Client: The target is the bacterial divalent-cation tolerance protein CutA: MATVMLYVTTRDREEAVRIASTLVEERLIACGNVIDGMESVYWWNGKIEQSKEAILIAKTDRRNIELVTARVVELHTYEKPCVIAVPIEAGHSDYLTWVQRESTAWDDGRVG

The starting nanobody is: EVQLVESGGGLVQAGGSLRLSCVASGITLGSGLNAWYRQPPGNERDWVATILAKVTKYADSVKGRFTVSRDNAKNTLYLQMNSLEPEDTATYYCWDNKNNIWGQGTLVTVSS

Consultant: All structures and binding effects discussed here are computed, not measured.

Client: Numbering the nanobody sequentially, what do G32F and L33G in CDR1 do together with T50N and L52V in CDR2?

Consultant: The starting design has no reliable placement on CutA, so the old residues have no known partners. This variant is predicted to weaken binding. It finds no clear placement either, leaving the cause open.

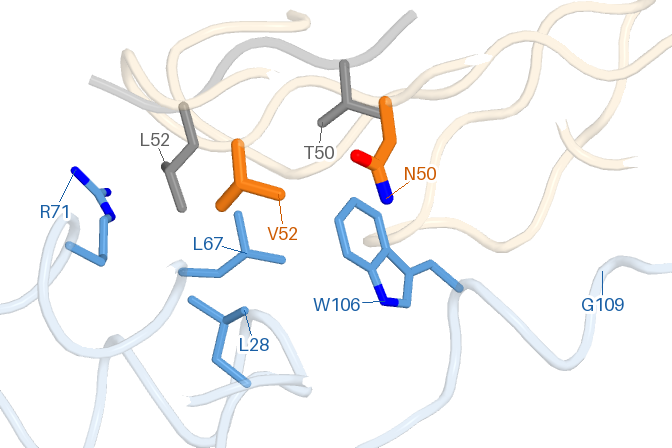
Nanobody mutations L52V and T50N near target L67, R71 and W106, with old side chains gray, new ones orange and target residues blue. Throughout, dashed lines are the polar contacts of just the one model drawn; some don't hold up in repeat predictions, and the text doesn't count them.

Client: And just L33V with L52D?

Consultant: Neither leucine has a defined contact, and predicted affinity falls. With the docking still uncertain, no contact explains why.

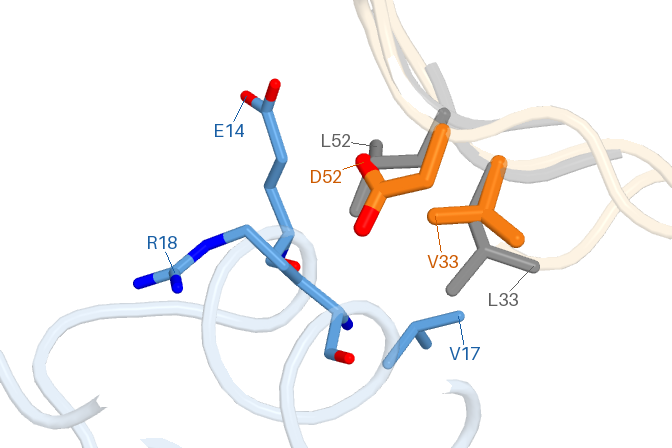
L52D and L33V near target E14, V17 and R18, with the old binder overlaid on the new pose.

Client: What about S31T in CDR1 with K98R in CDR3?

Consultant: Again, the old contacts are unknown. The pair is predicted to strengthen binding, and this variant becomes the template. A credible complex emerges, where T31 rests against target E74 and hydrogen-bonds to it, while R98 lies near the like-charged target R71. The hydrogen bond may help, but the two mutations' effects cannot be separated.

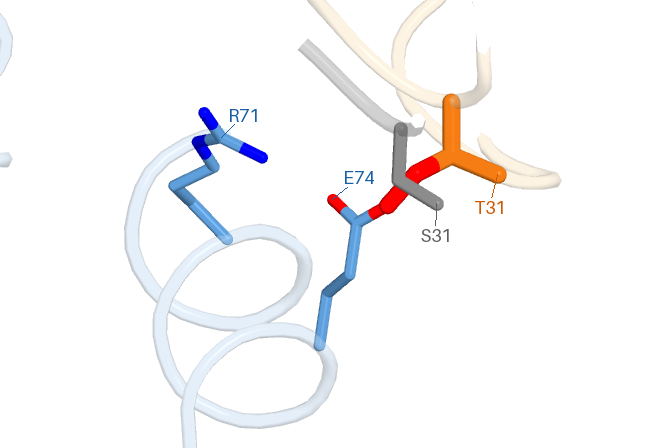
S31T beside target R71 and E74.

Client: How do G32Y, T50I, L52Y and K57G fare?

Consultant: In the template, G32 grazes target R71, T50 grazes W106, and L52 lies against L67 and R71. K57 contacts target L67 and forms a salt bridge with E66. Predicted affinity falls sharply, and the placement becomes unreliable. Glycine cannot make that bridge, and two tyrosines may crowd the interface.

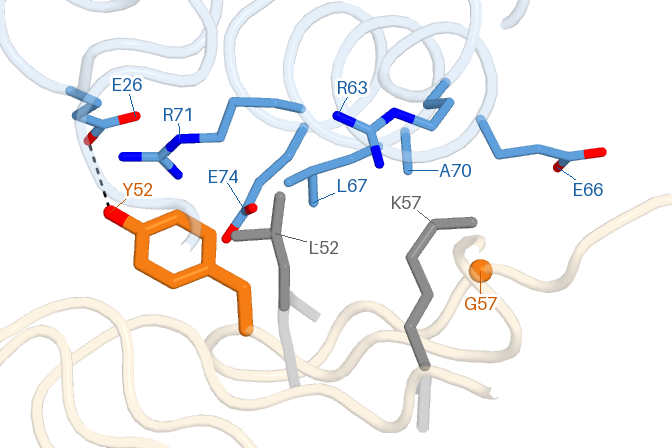
L52Y and K57G with target E66, L67 and R71.

Client: And K57R alone?

Consultant: It replaces the lysine that pairs with target E66 and touches L67. The swap is predicted to weaken binding, with no dependable docking. Arginine keeps the positive charge, so the contacts offer no clear explanation.

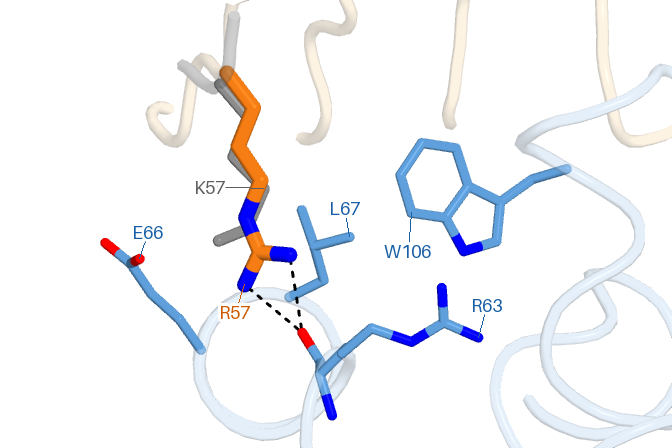
K57R near target R63, E66 and L67.

Client: What happens with T31N, T50R, L52F and K57H?

Consultant: These residues respectively meet target E74, the edge of W106, L67 with R71, and E66 with L67. Predicted affinity falls a long way, and the complex is no longer well defined. Mostly neutral histidine is probably a poor partner for E66, though any of the four could contribute.

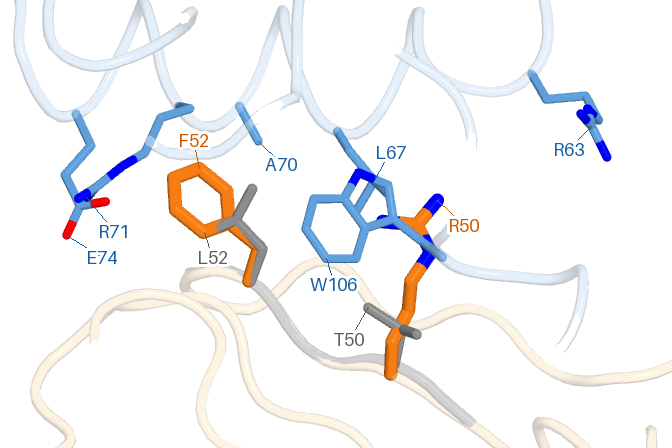
L52F and T50R overlaid on the template's pose near target L67, R71 and W106.

Client: Suppose we combine T31E, G32L, V55I and K57E?

Consultant: T31 hydrogen-bonds to target E74, G32 brushes R71, and V55 and K57 both lean on E66 and L67. The combination is predicted to weaken binding greatly. No trustworthy placement remains, plausibly because the new glutamates would face E74 and E66 and be repelled.

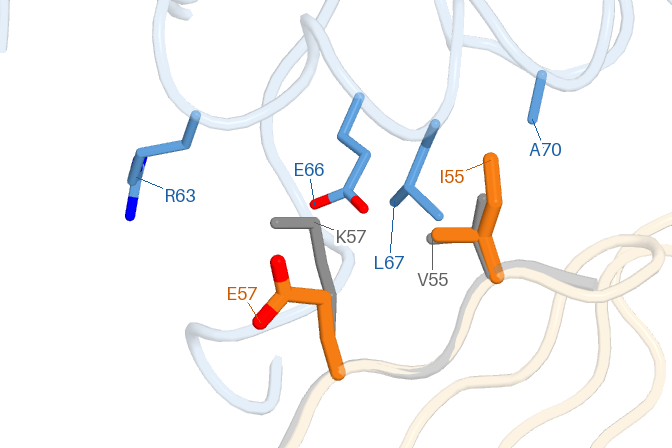
K57E and V55I overlaid on the template's pose near target E66 and L67.

Client: What about T31I and L52F, plus W95F and N100D in CDR3?

Consultant: T31 meets target E74, L52 covers L67 and R71, W95 lies against W106, and N100 just reaches G112. There is a large fall in predicted affinity, and the docking turns uncertain. Isoleucine lacks threonine's hydroxyl, and phenylalanine offers W106 less surface than tryptophan, so either may matter.

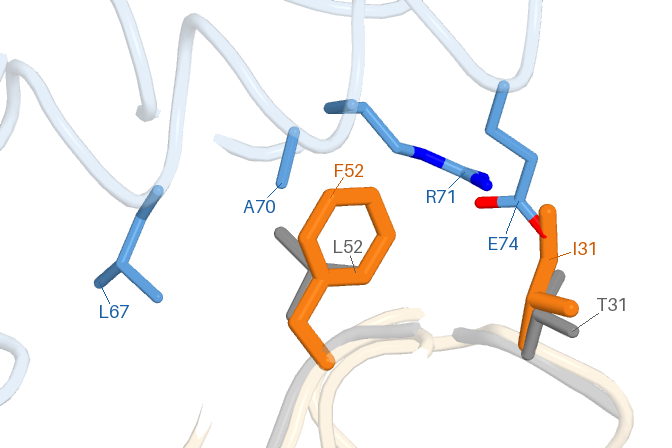
L52F and T31I overlaid on the template's pose near target L67, R71 and E74.

Client: And T31V with V55I?

Consultant: T31 has its hydrogen bond to target E74, and V55 sits against E66 and L67. Together the mutations are predicted to weaken binding, with no settled placement. Valine mimics threonine's shape without its hydroxyl, a possible cause, although V55I is not ruled out.

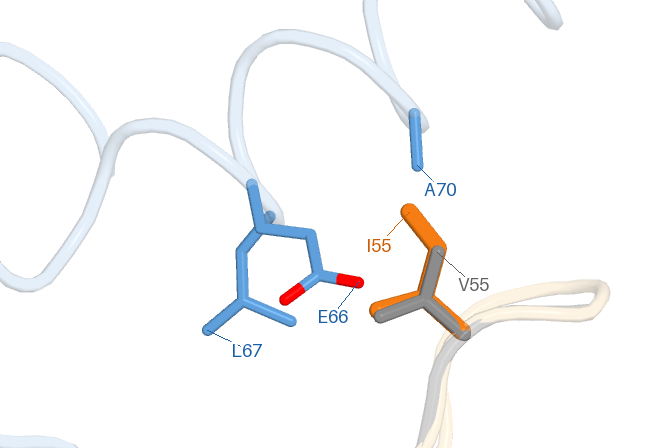
V55I overlaid on the template's pose near target E66, L67 and A70.

Client: What does K54D do in CDR2?

Consultant: K54 has no persistent partner on the target. Predicted affinity falls, and the docking becomes doubtful. Contacts do not explain this, though added negative charge might suit the target's glutamates poorly.

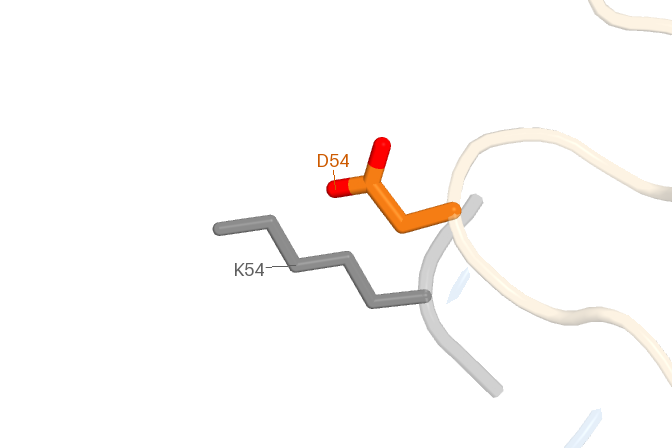
K54D, with no target residue close enough to draw.

Client: And N34K in CDR1?

Consultant: N34 also lacks a lasting target contact. This mutation is predicted to strengthen binding greatly, giving a new template. K34 makes no steady contact itself, but the G32 backbone now hydrogen-bonds to target E74 in place of T31, and L33 settles against target L67. The effect therefore seems indirect, perhaps through a reshaped CDR1.

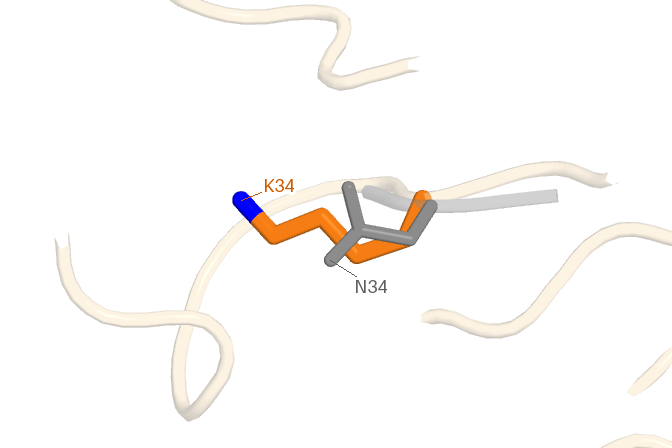
N34K, with no target residue within drawing range.

Client: From there, what about L33M, T50F, A53H and K57H?

Consultant: L33 touches target L67 and W106, T50 touches L67, A53 skims A70 and E74, and K57 pairs with E66. Predicted affinity falls steeply, and the placement is unclear. The rings at 50 and 53 may be too bulky, and histidine likely gives up the salt bridge.

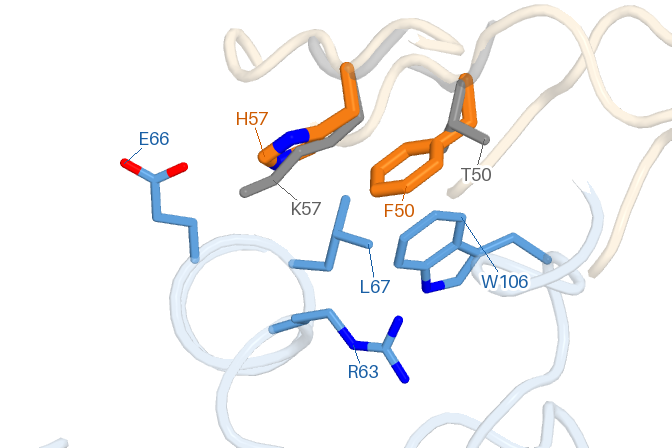
K57H and T50F overlaid on the template's pose near target E66, L67 and W106.

Client: How about G30R, V55R, N97K and R98H?

Consultant: G30 brushes target E74, and V55 contacts E66 and L67. N97 hydrogen-bonds to the backbone of target E26, while R98 forms salt bridges with E25 and E26. The set is predicted to weaken binding severely, leaving no convincing complex. Disrupting CDR3's hold on those glutamates may outweigh any benefit from added positive charge.

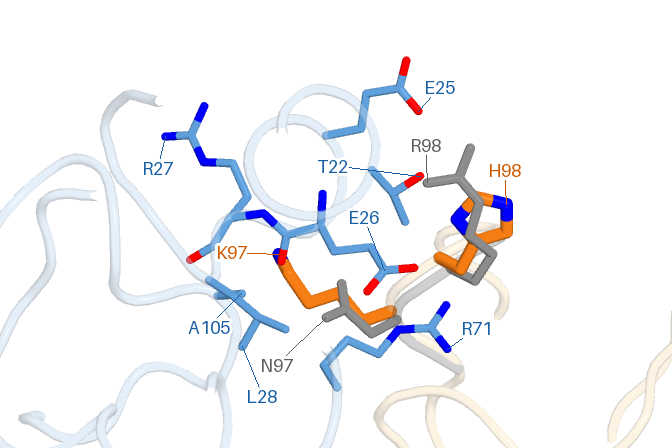
R98H and N97K overlaid on the template's pose near target E25 and E26.

Client: And T31P, G32D, L52G and R98D?

Consultant: T31 and G32 engage target E74, L52 spans L67, A70 and R71, and R98 bridges E25 and E26. Predicted affinity falls heavily, and the docking cannot be trusted. Both aspartates would approach glutamates, and glycine removes leucine's nonpolar surface, so several causes are plausible.

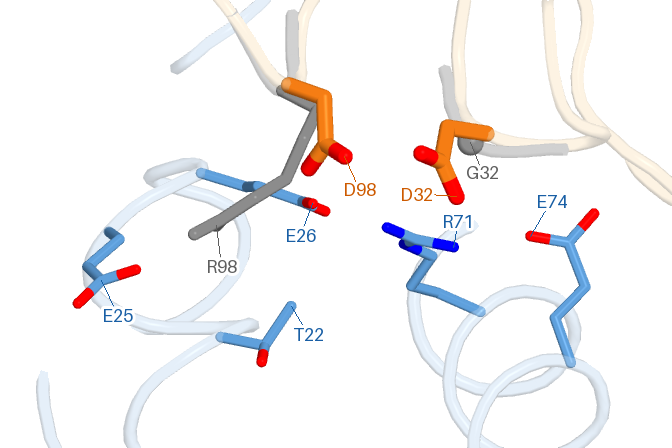
R98D and G32D overlaid on the template's pose near target E25, E26 and E74.

Client: What does A59G do in CDR2?

Consultant: A59 has no regular contact with the target. Predicted affinity is essentially unchanged, and the template keeps its alanine. G59 has no steady partner either, so the methyl group appears to matter little.

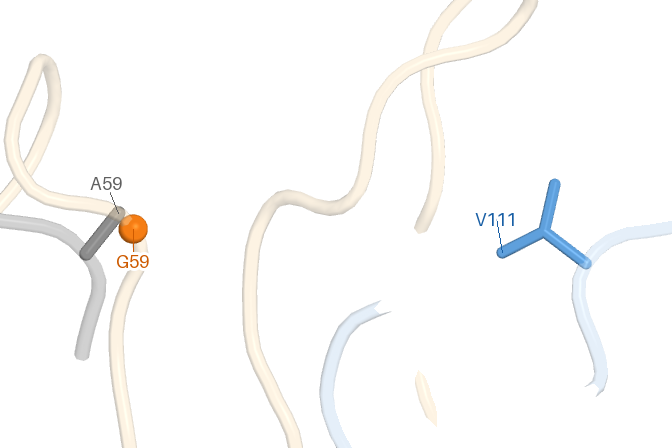
A59G with target V111.

Client: And N97D with R98G?

Consultant: N97 bonds to the backbone of target E26, and R98 pairs with E25 and E26. These mutations are predicted to weaken binding markedly, and the placement loses definition. Removing the arginine while adding an acid probably turns attraction into repulsion.

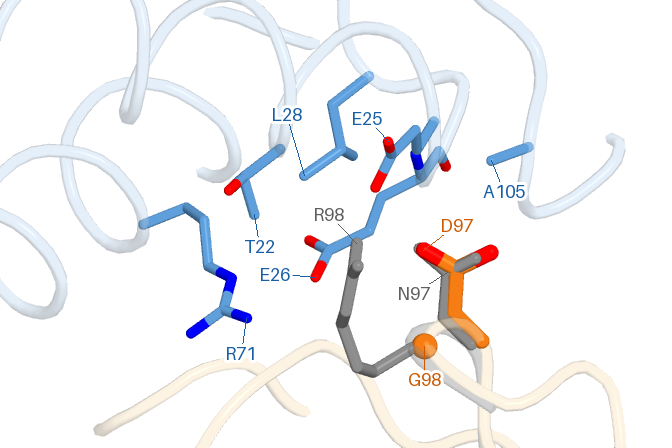
N97D and R98G overlaid on the template's pose near target E25 and E26.

Client: What about T28S, T50I, V55I and K57R?

Consultant: T28 has no stable partner, T50 touches target L67, V55 touches E66 and L67, and K57 pairs with E66. Predicted affinity rises, and the variant becomes the template. I50 reaches both L67 and W106, I55 keeps valine's partners, and S28 stays uninvolved. R57 retains the salt bridge, contacts L67 and hydrogen-bonds to the backbone of target R63. Elsewhere, R98 gains target T22 and L33 loses L67.

Fuller coverage of the nonpolar patch may help, but no single mutation earns the credit. All three CDR2 mutations appear in earlier variants with lower predicted affinity, K57R even alone, so context seems to matter.

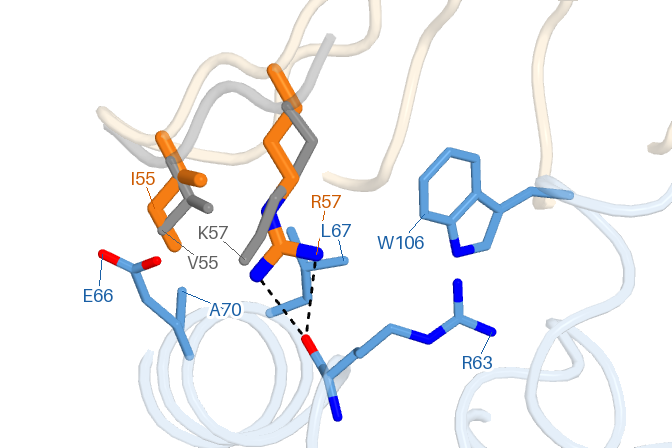
K57R and V55I with target R63, E66 and L67.

Client: Which design is best overall?

Consultant: That last one, with far higher predicted affinity than the start. It carries T28S, S31T, N34K, T50I, V55I, K57R and K98R: EVQLVESGGGLVQAGGSLRLSCVASGISLGTGLKAWYRQPPGNERDWVAIILAKITRYADSVKGRFTVSRDNAKNTLYLQMNSLEPEDTATYYCWDNRNNIWGQGTLVTVSS

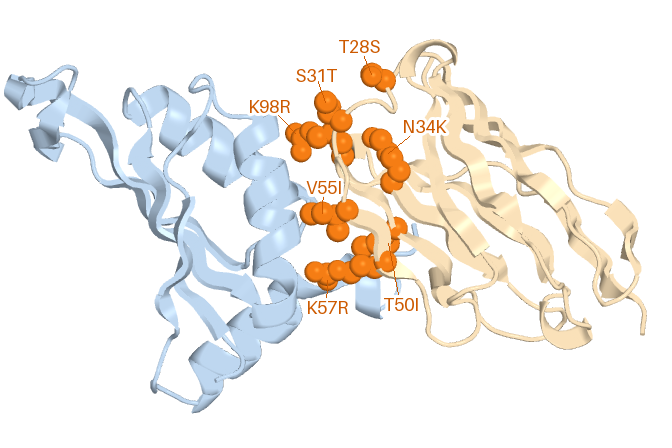
The final complex, with the target pale blue, the nanobody pale orange and side chains that differ from the start as orange spheres.

Client: So what does CutA want from a binder?

Consultant: The predictions favor aliphatic side chains at binder positions 50, 52 and 55 around target L67, with W47 and W95 against target W106. Y37 hydrogen-bonds to that tryptophan's backbone, while R45, W95, N97, N100 and W102 hold the target's tail at R110 and V111.

The target's glutamates call for positive charges and hydrogen-bond donors: R57 for E66, R98 for E25 and E26, N97 for the E26 backbone, and the G32 backbone, beside T31, for E74. K34 is favored despite having no steady contact.

The predictions disfavor acids facing those glutamates, losing the positive charge at 57 or 98, and aromatic rings at 50 or 52, though these lessons come from mutations made in groups.